# Designing a minibinder against a CHRD domain-containing protein

The target is a CHRD domain-containing protein from Pseudomonadota.

Target sequence: MQSRAVSHLMTRLVLVGGALFFSITAHAGEADVVAATATKTGENTYRFDVTVAHDDTGWDHYANVWQVIGPDGAIIGERILAHPHVNEQPFTRSLSGVSIPTDITGVTLRAGDLVHEFGGAELYLELPSEVGQTVTVSD

Starting binder sequence: MEEEIKRIIEEAREKAYEIADQKPDESEALNAIEEAFLELLREYGFDVGVPVGGEAHRRLIEAMKHFIPLLQEVQRYIRARQ

A model of the two together, with the target as the first chain:
């Protein structure tokens, strides 16, 4: 039961003995999509409600967008997130009137921030097939 | 800045300060100001669900680009009264 203290100490030790020392810059994590809801509002139109989690710190680093991505990687829709949510995490924003061709049956939701762009958790969602129906996915 | 977007931003500024004066909590105020701006955009015929990459999308991005500094300004106002 002695390895815990050694592991903790090794985590804190910086290599000494001629190694170049560097400044450690703390990074906030990537913006993650943690839930998404799609509602079919017309023959080829949808509303999305997307829930994002990100360690927003202020105007210099916050989740600034989420996107609806088609199966070929095309950006079908984009919701600009206009301000930091430092104390309101996770948070949900909607986009209405998204046109998606009837031959597309599922999409991917991704979120971005000013520093890491895209790279956090994404969610795949199968689109509802009938007007008025809702599909919800979550991580 | 396009003349129509200039009018939208000036209307948004007036509404933003009205909302900030009504809502003491910063998060509630900023969220309400954003929602009011989106409604104002719809009143001017902007479609927020436009396909990415077209002219309508470019105009929406331009409007949002000017709205963000307004939000920063109003946030400073809210914090100064605390």
């Amino acid at each position: 039961m002695q390895s815990r203290a050694v592991s903790h100490l090794m985590t804190r030790l910086v290599l000494v003995g001629g190694a170049l020392f560097f400044s450690i810059t703390a990074h906030a994590g990537e913006a993650d999509v943690v839930a998404a809801t799609a509602t079919k509002t017309g023959e080829n139109t949808y509303r999305f409600d997307v829930t994002v989690a990100h360690d927003d710190t202020g105007w210099d680093h916050y989740a600034n967008v989420w996107q609806v991505i088609g199966p070929d990687g095309a950006i079908i829709g984009e919701r600009i997130l206009a301000h930091p949510h430092v104390n309101e995490q996770p948070f949900t924003r909607s986009l209405s009137g998204v046109s998606i061709p009837t031959d597309i049956t599922g999409v991917t939701l991704r979120a971005g921030d000013l520093v890491h762009e895209f790279g956090g958790a994404e969610l795949y969602l199968e689109l509802p097939s009938e007007v008025g129906q809702t599909v919800t996915v979550s991580d | 800045m396009e003349e129509e977007i200039k009018r939208i931003i000036e209307e948004a500024r007036e509404k933003a300060y009205e909302i900030a004066d009504q809502k003491p909590d910063e998060s509630e105020a900023l969220n309400a100001i954003e929602e009011a701006f989106l409604e104002l955009l719809r009143e001017y015929g902007f479609d927020v669900g436009v396909p990415v990459g077209g002219e309508a999308h470019r105009r929406l991005i331009e409007a949002m680009k000017h709205f963000i500094p307004l939000l920063q300004e109003v946030q400073r106002y809210i914090r100064a009264r605390q």

All structures and effects of sequence changes described here are computed predictions, not measurements.

## Variant 1

Q: What's the verdict on Met64→Lys in the binder's third helix, with the starting design as the reference?

A: Unfavourable, with weaker predicted binding. Like methionine, lysine rests against target Ile80, and it adds a hydrogen bond to the backbone of target Asn64. Binder Glu34 and Glu35 gain contacts too, but Glu34 loses its salt bridge to target Arg93, and binder Val52 and Ile61 lose target Gly77 and Ile80, respectively. A charge beside this nonpolar patch may unsettle the fit.

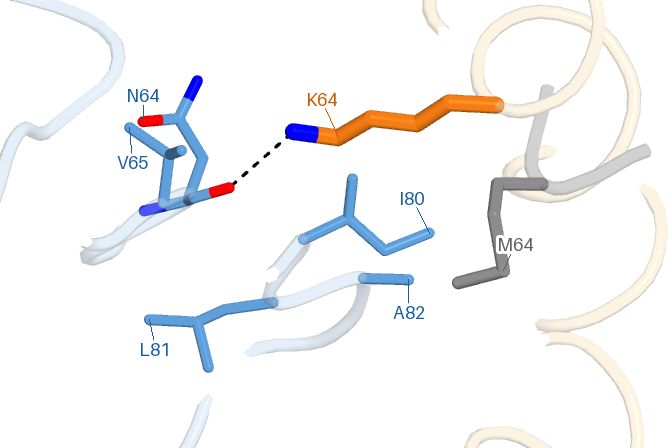
Met64→Lys near target Asn64, Ile80 and Ala82, with the old side chain gray, the new one orange and target residues blue. Here and below, any dashes link polar atoms that lie close in one sampled model; the description keeps to bonds found in a majority of the models.

## Variant 2

Q: Consider Met64→Phe. Does it raise, lower or preserve binding to the target?

A: It is predicted to raise it. Phenylalanine keeps methionine's contact with target Ile80 and also reaches Ala82, while binder His57 settles against target Glu78. The broad, uncharged ring probably covers this nonpolar patch better than either flexible chain. This variant becomes the reference.

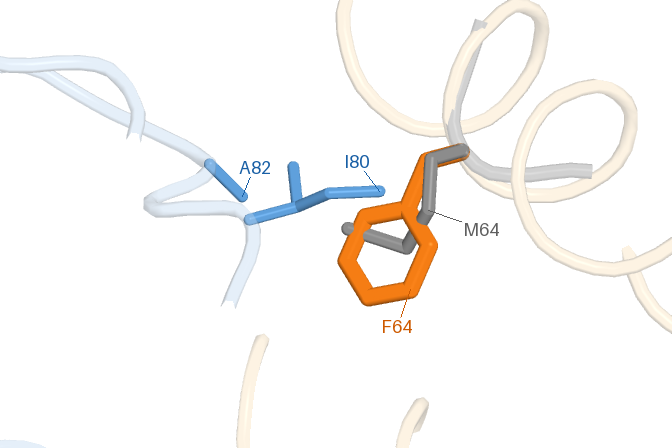
Met64→Phe beside target Ile80 and Ala82.

## Variant 3

Q: Should Gly49→Glu, in the binder loop between helices two and three, go into an affinity-maturation round?

A: No; it is predicted to undermine binding severely. Glycine only skims the target strand from Leu95 to Val98. Glutamate presses against Ser96, but three binder-to-target contacts disappear: Val48 with Leu95, Glu34 with Arg93, and the packing of His57 against Glu78. The loop may need glycine's small size or flexibility to lie along this strand.

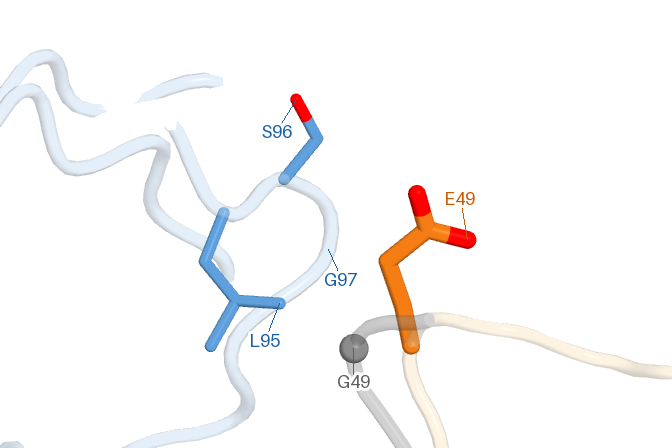
Gly49→Glu beside target Leu95, Ser96 and Gly97.

## Variant 4

Q: Do Leu30→Arg in helix two and Leu71→Phe in helix three together give a gain of affinity?

A: No, predicted affinity falls sharply, and the binder can no longer be placed reliably on the target. In the reference, both leucines touch target His83, and Leu71 also meets Trp59 and Ala82. Added charge or bulk could disrupt this cluster, but the pair doesn't reveal which change is responsible.

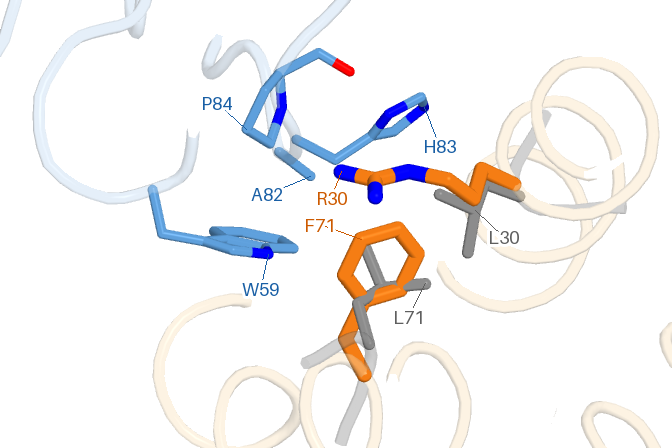
Leu30→Arg and Leu71→Phe, laid onto the reference's pose, near target Trp59, Ala82 and His83.

## Variant 5

Q: Does the Leu38→Val variant, changed in helix two, bind less or more tightly than the reference?

A: Less tightly, by prediction. Leucine just grazes target Arg79, valine makes no lasting contact, and binder His57 loses its packing against target Glu78. These small differences explain little. Valine is less suited to helices, so the cost may lie within the binder.

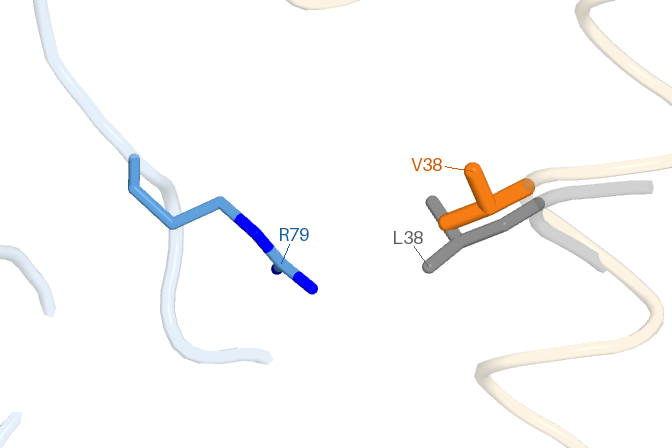
Leu38→Val near target Arg79.

## Variant 6

Q: Does the Leu71→Asp variant gain or lose affinity for the target?

A: It loses a great deal of predicted affinity. Aspartate still touches target Trp59 and His83, and hydrogen-bonds to the latter, but gives up leucine's contact with Ala82. Binder Glu34 gains contacts with Ala82's backbone and His83. The new bonds probably cannot repay the cost of stripping water from a carboxylate in a largely nonpolar site.

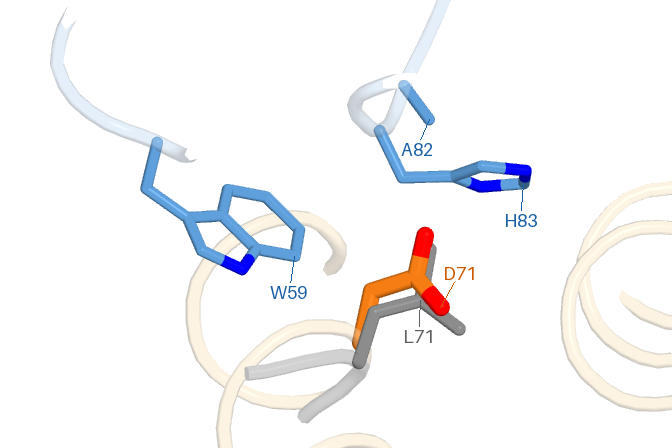
Leu71→Asp beside target Trp59, Ala82 and His83.

## Variant 7

Q: What's the verdict on Asn31→Asp in helix two, combined with Ile68→Ser in helix three?

A: Strongly unfavourable, with much weaker predicted binding. Asn31 hydrogen-bonds to target His83, Glu88 and Arg93. Aspartate keeps the His83 bond and forms a salt bridge with Arg93, but puts a negative charge close to Glu88. Meanwhile, serine only brushes target Trp59 and Tyr62, where isoleucine sat against Trp59 and Ala82. Repulsion, lost packing or both could be responsible.

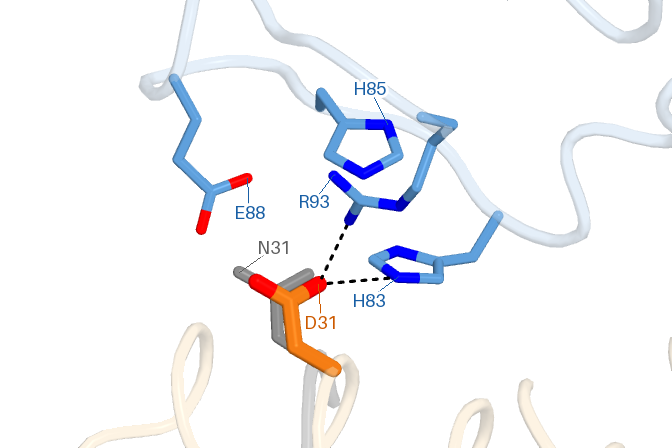
Asn31→Asp among target His83, His85, Glu88 and Arg93.

## Variant 8

Q: Consider Leu30→Phe. Does it raise, lower or preserve binding?

A: It roughly preserves predicted binding. The ring keeps leucine's contact with target His83 and adds Trp59, while binder Asn31 loses its hydrogen bond to His83. The gain and loss may cancel. There appears to be room for a larger nonpolar residue here, but the reference keeps leucine.

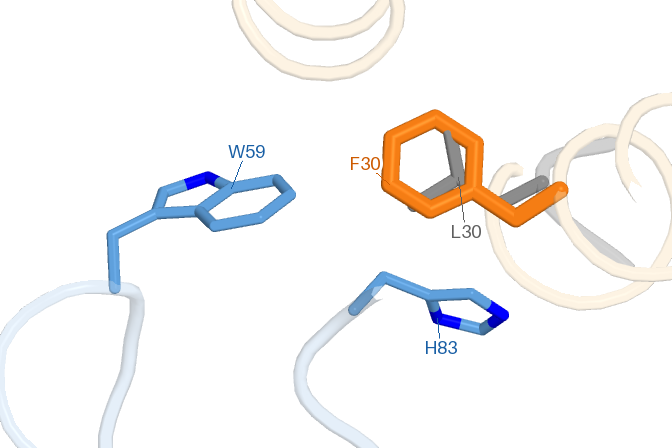
Leu30→Phe beside target Trp59 and His83.

## Variant 9

Q: Should Ile61→Leu and Gln75→Ser, both in helix three, go into an affinity-maturation round?

A: Yes; together they are predicted to boost binding. Leucine lies against target Ile80, as isoleucine did, and serine retains glutamine's hydrogen bond and packing with target Trp59. Elsewhere, binder Glu34 gains packing against target His83, and binder Ile68 loses Trp59. Such similar contacts don't explain the gain, and neither change can be credited alone. Both enter the reference.

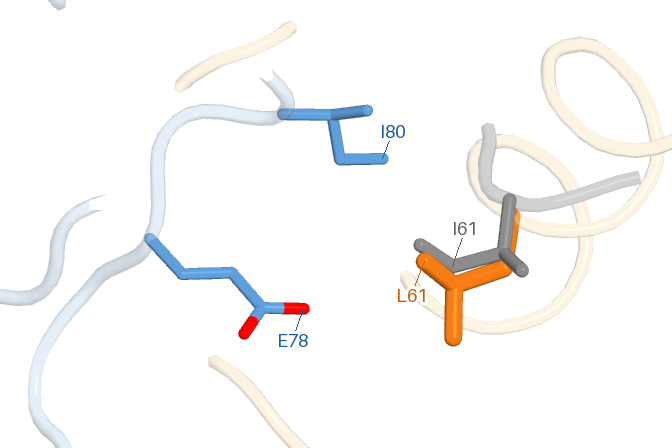
Ile61→Leu near target Glu78 and Ile80.

## Variant 10

Q: Do Val52→His in the loop and Gln72→Asn in helix three together give a gain of affinity?

A: No, they reduce predicted affinity. Valine lies across target Ile75, Gly77 and Glu78; histidine loses Gly77 but adds a hydrogen bond to Glu78. Asparagine keeps glutamine's contact with target Trp59, and binder Glu34 stops packing against target His83. A polar ring may fit the strand less snugly than valine, though either change could carry the cost.

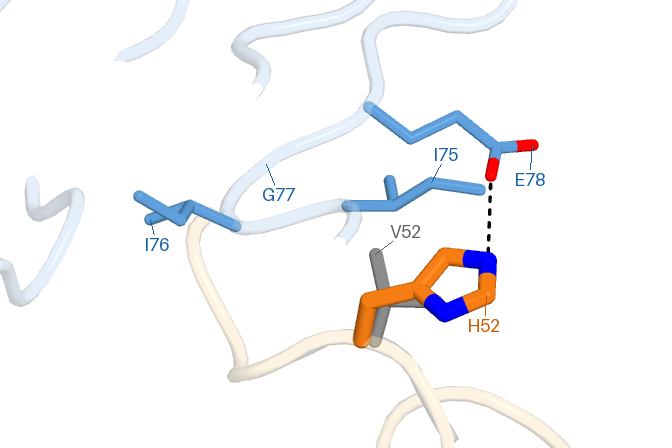
Val52→His beside target Ile75, Gly77 and Glu78.

## Variant 11

Q: Does the Ser27→Asn variant, changed in helix two, bind less or more tightly than the reference?

A: About equally tightly, by prediction. Serine hardly reaches target Glu88, whereas asparagine hydrogen-bonds to it, and binder Glu34 loses its packing against target His83. A bond at the interface's edge may add little because water competes for both partners. Serine stays.

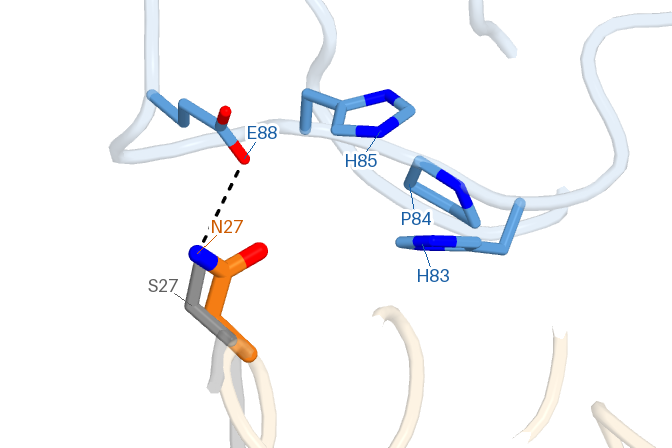
Ser27→Asn near target His83, His85 and Glu88.

## Variant 12

Q: Does Lys23→Ile, in the loop before helix two, gain or lose affinity for the binder?

A: Neither; predicted affinity is essentially unchanged. Neither side chain makes a lasting contact with the target, which probably explains why exchanging a charge for a hydrophobic group matters so little. Lysine stays.

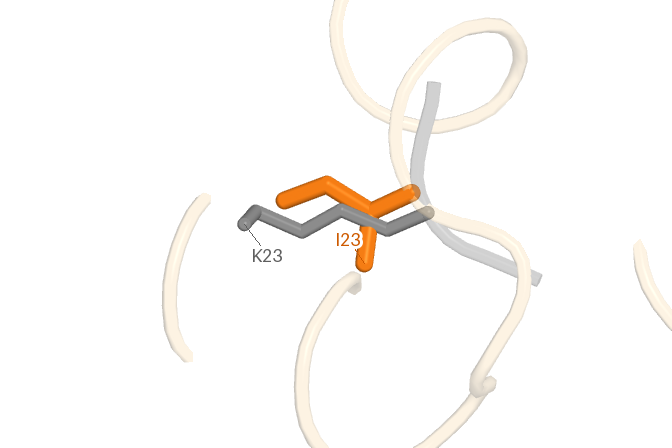
Lys23→Ile, with no target residue close enough to be drawn.

## Variant 13

Q: What's the verdict on Val48→Leu, in the loop after helix two?

A: Favourable: predicted binding improves. Leucine keeps valine's contact with target Leu95 and also reaches target Arg79. Neighbouring binder Gly49 forms a backbone-to-backbone hydrogen bond with target Ser96, although binder Val52 loses Glu78. Valine branches close to the backbone and restricts it, so its removal may let the loop settle against the strand. This variant becomes the reference.

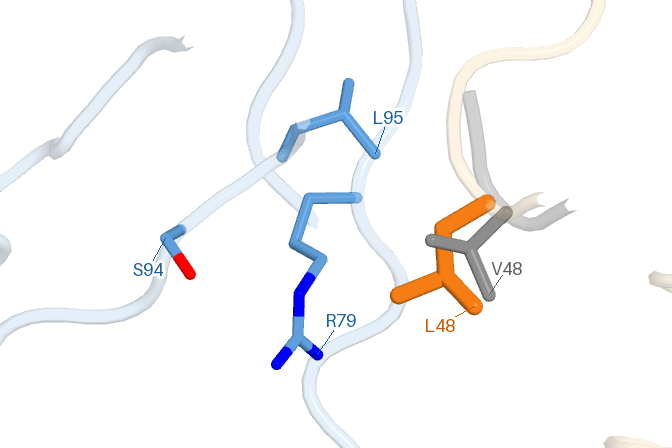
Val48→Leu beside target Arg79, Ser94 and Leu95.

## Variant 14

Q: Consider Leu38→Asp together with Ser75→Ile. Does the pair raise, lower or preserve binding?

A: It lowers predicted binding greatly. Aspartate forms a salt bridge with target Arg79, which Leu38 only grazed, but binder Leu48 loses its contact with that arginine. Isoleucine still touches target Trp59 but cannot make serine's side-chain hydrogen bond. Binder Val52 and Ile68 regain target Glu78 and Trp59, respectively. Losing Leu38 may hurt, as it did with valine, but the two changes' effects can't be separated.

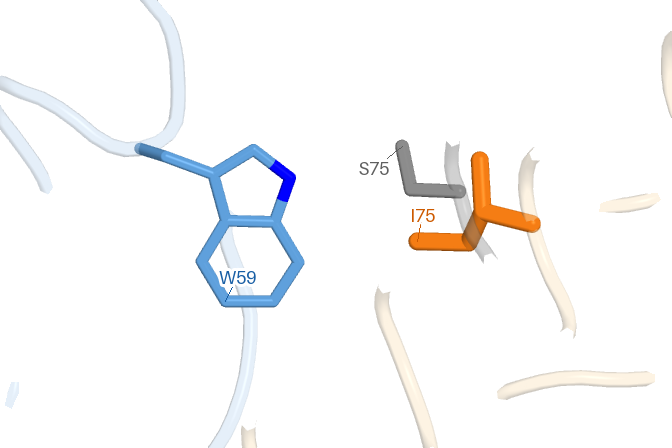
Ser75→Ile beside target Trp59.

## Variant 15

Q: Should Glu34→Lys, in helix two, go into an affinity-maturation round?

A: No; it is predicted to undermine binding badly, leaving no dependable model of the complex. Glutamate forms salt bridges with target Arg79 and Arg93, and both touches and hydrogen-bonds to His83. Reversing its charge probably turns attraction to the two arginines into repulsion.

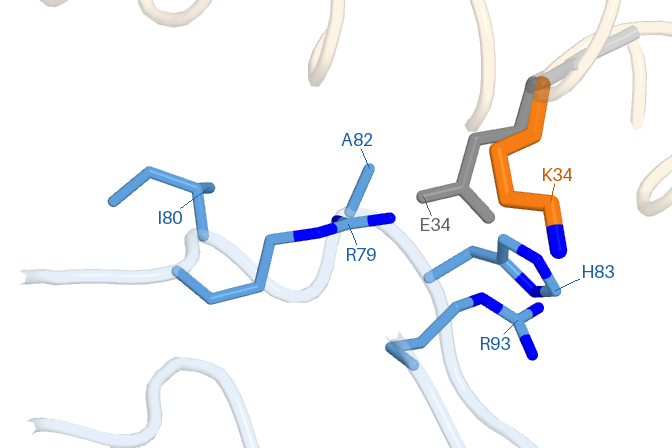
Glu34→Lys, laid onto the reference's pose, near target Arg79, His83 and Arg93.

## Variant 16

Q: Is Arg79→Leu, near the end of the binder's third helix, a gain-of-affinity substitution?

A: No, predicted affinity is about the same. The binder's arginine makes only glancing contact with target Trp59, and leucine makes no stable contact. The position seems too peripheral to matter much, and arginine stays.

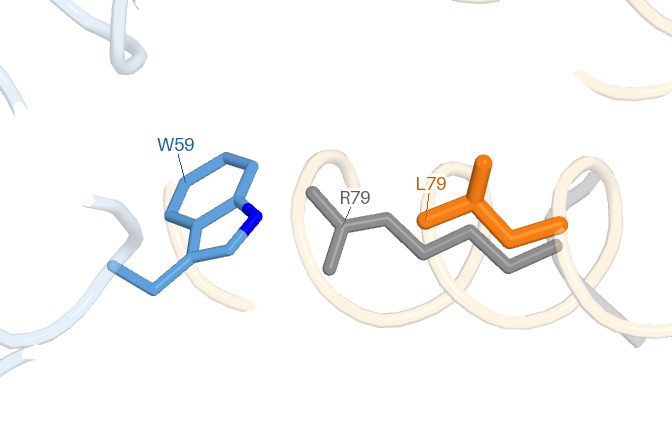
Binder Arg79→Leu near target Trp59.

## Variant 17

Q: Does the Glu34→Ser variant bind less or more tightly than the reference?

A: Less tightly, by prediction. Serine loses the salt bridges to target Arg79 and Arg93 and scarcely reaches His83. The decline is milder than with lysine, consistent with serine removing an attraction without adding a repulsion.

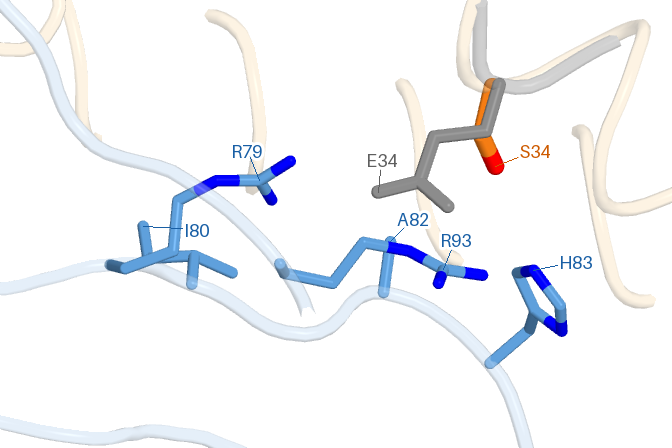
Glu34→Ser near target Arg79, His83 and Arg93.

## Variant 18

Q: Does the Leu48→Ser variant gain or lose affinity for the target?

A: Neither; predicted affinity hardly moves. Serine gives up leucine's packing against target Arg79 and Leu95, and only brushes Glu78, Leu95 and Ser96. That packing therefore seems dispensable, supporting the idea that the earlier gain came from removing valine. The reference keeps leucine.

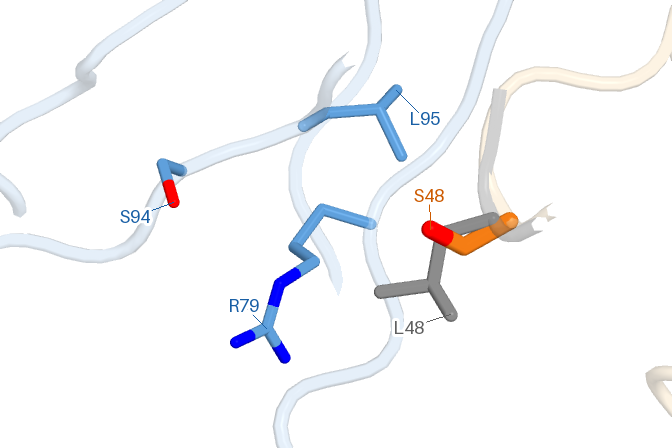
Leu48→Ser near target Arg79, Ser94 and Leu95.

## The final design

The best design is variant 13, carrying Val48→Leu, Ile61→Leu, Met64→Phe and Gln75→Ser. Its interface is modelled with confidence, and it is predicted to bind far better than the starting design.

Final binder sequence: MEEEIKRIIEEAREKAYEIADQKPDESEALNAIEEAFLELLREYGFDLGVPVGGEAHRRLLEAFKHFIPLLQEVSRYIRARQ

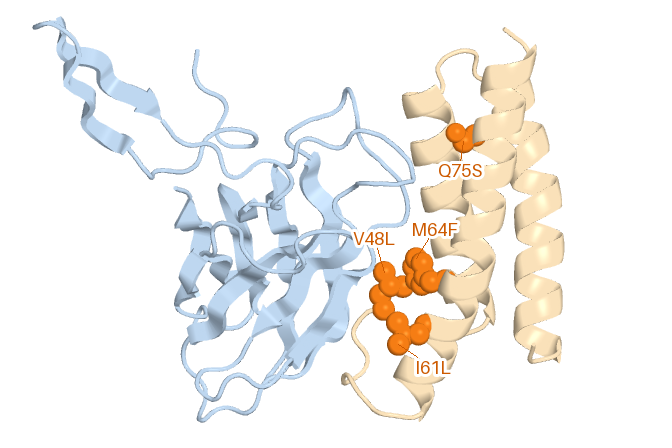
The whole final complex, with the target pale blue, the binder pale orange and side chains that differ from the start as orange spheres.

## What this target wants from a binder

On helix two, the predictions favour glutamate at binder position 34, paired with target Arg79 and Arg93. Removing this charge is costly, and reversing it more so. Neutral Asn31 links target His83, Glu88 and Arg93, though its replacement was tried only in a pair. Position 30 accepts leucine or phenylalanine, and position 38 does best with leucine.

On helix three, they favour nonpolar side chains over target Trp59, Ile80, Ala82 and His83. Phe64 and Leu71 have the clearest support, with Leu61, Phe67 and Ile68 completing the surface. Ser75 hydrogen-bonds to Trp59, but its benefit was seen only alongside Leu61.

In the loop, they favour Gly49, whose backbone bonds to target Ser96, preceded by leucine or serine rather than valine. Binder positions 23, 27 and 79 seem to offer little.

The predictions argue against lysine at 64, aspartate at 71 and glutamate at 49. They also caution against judging a change by its new hydrogen bonds or salt bridges, since several variants gain these and are still expected to bind more weakly.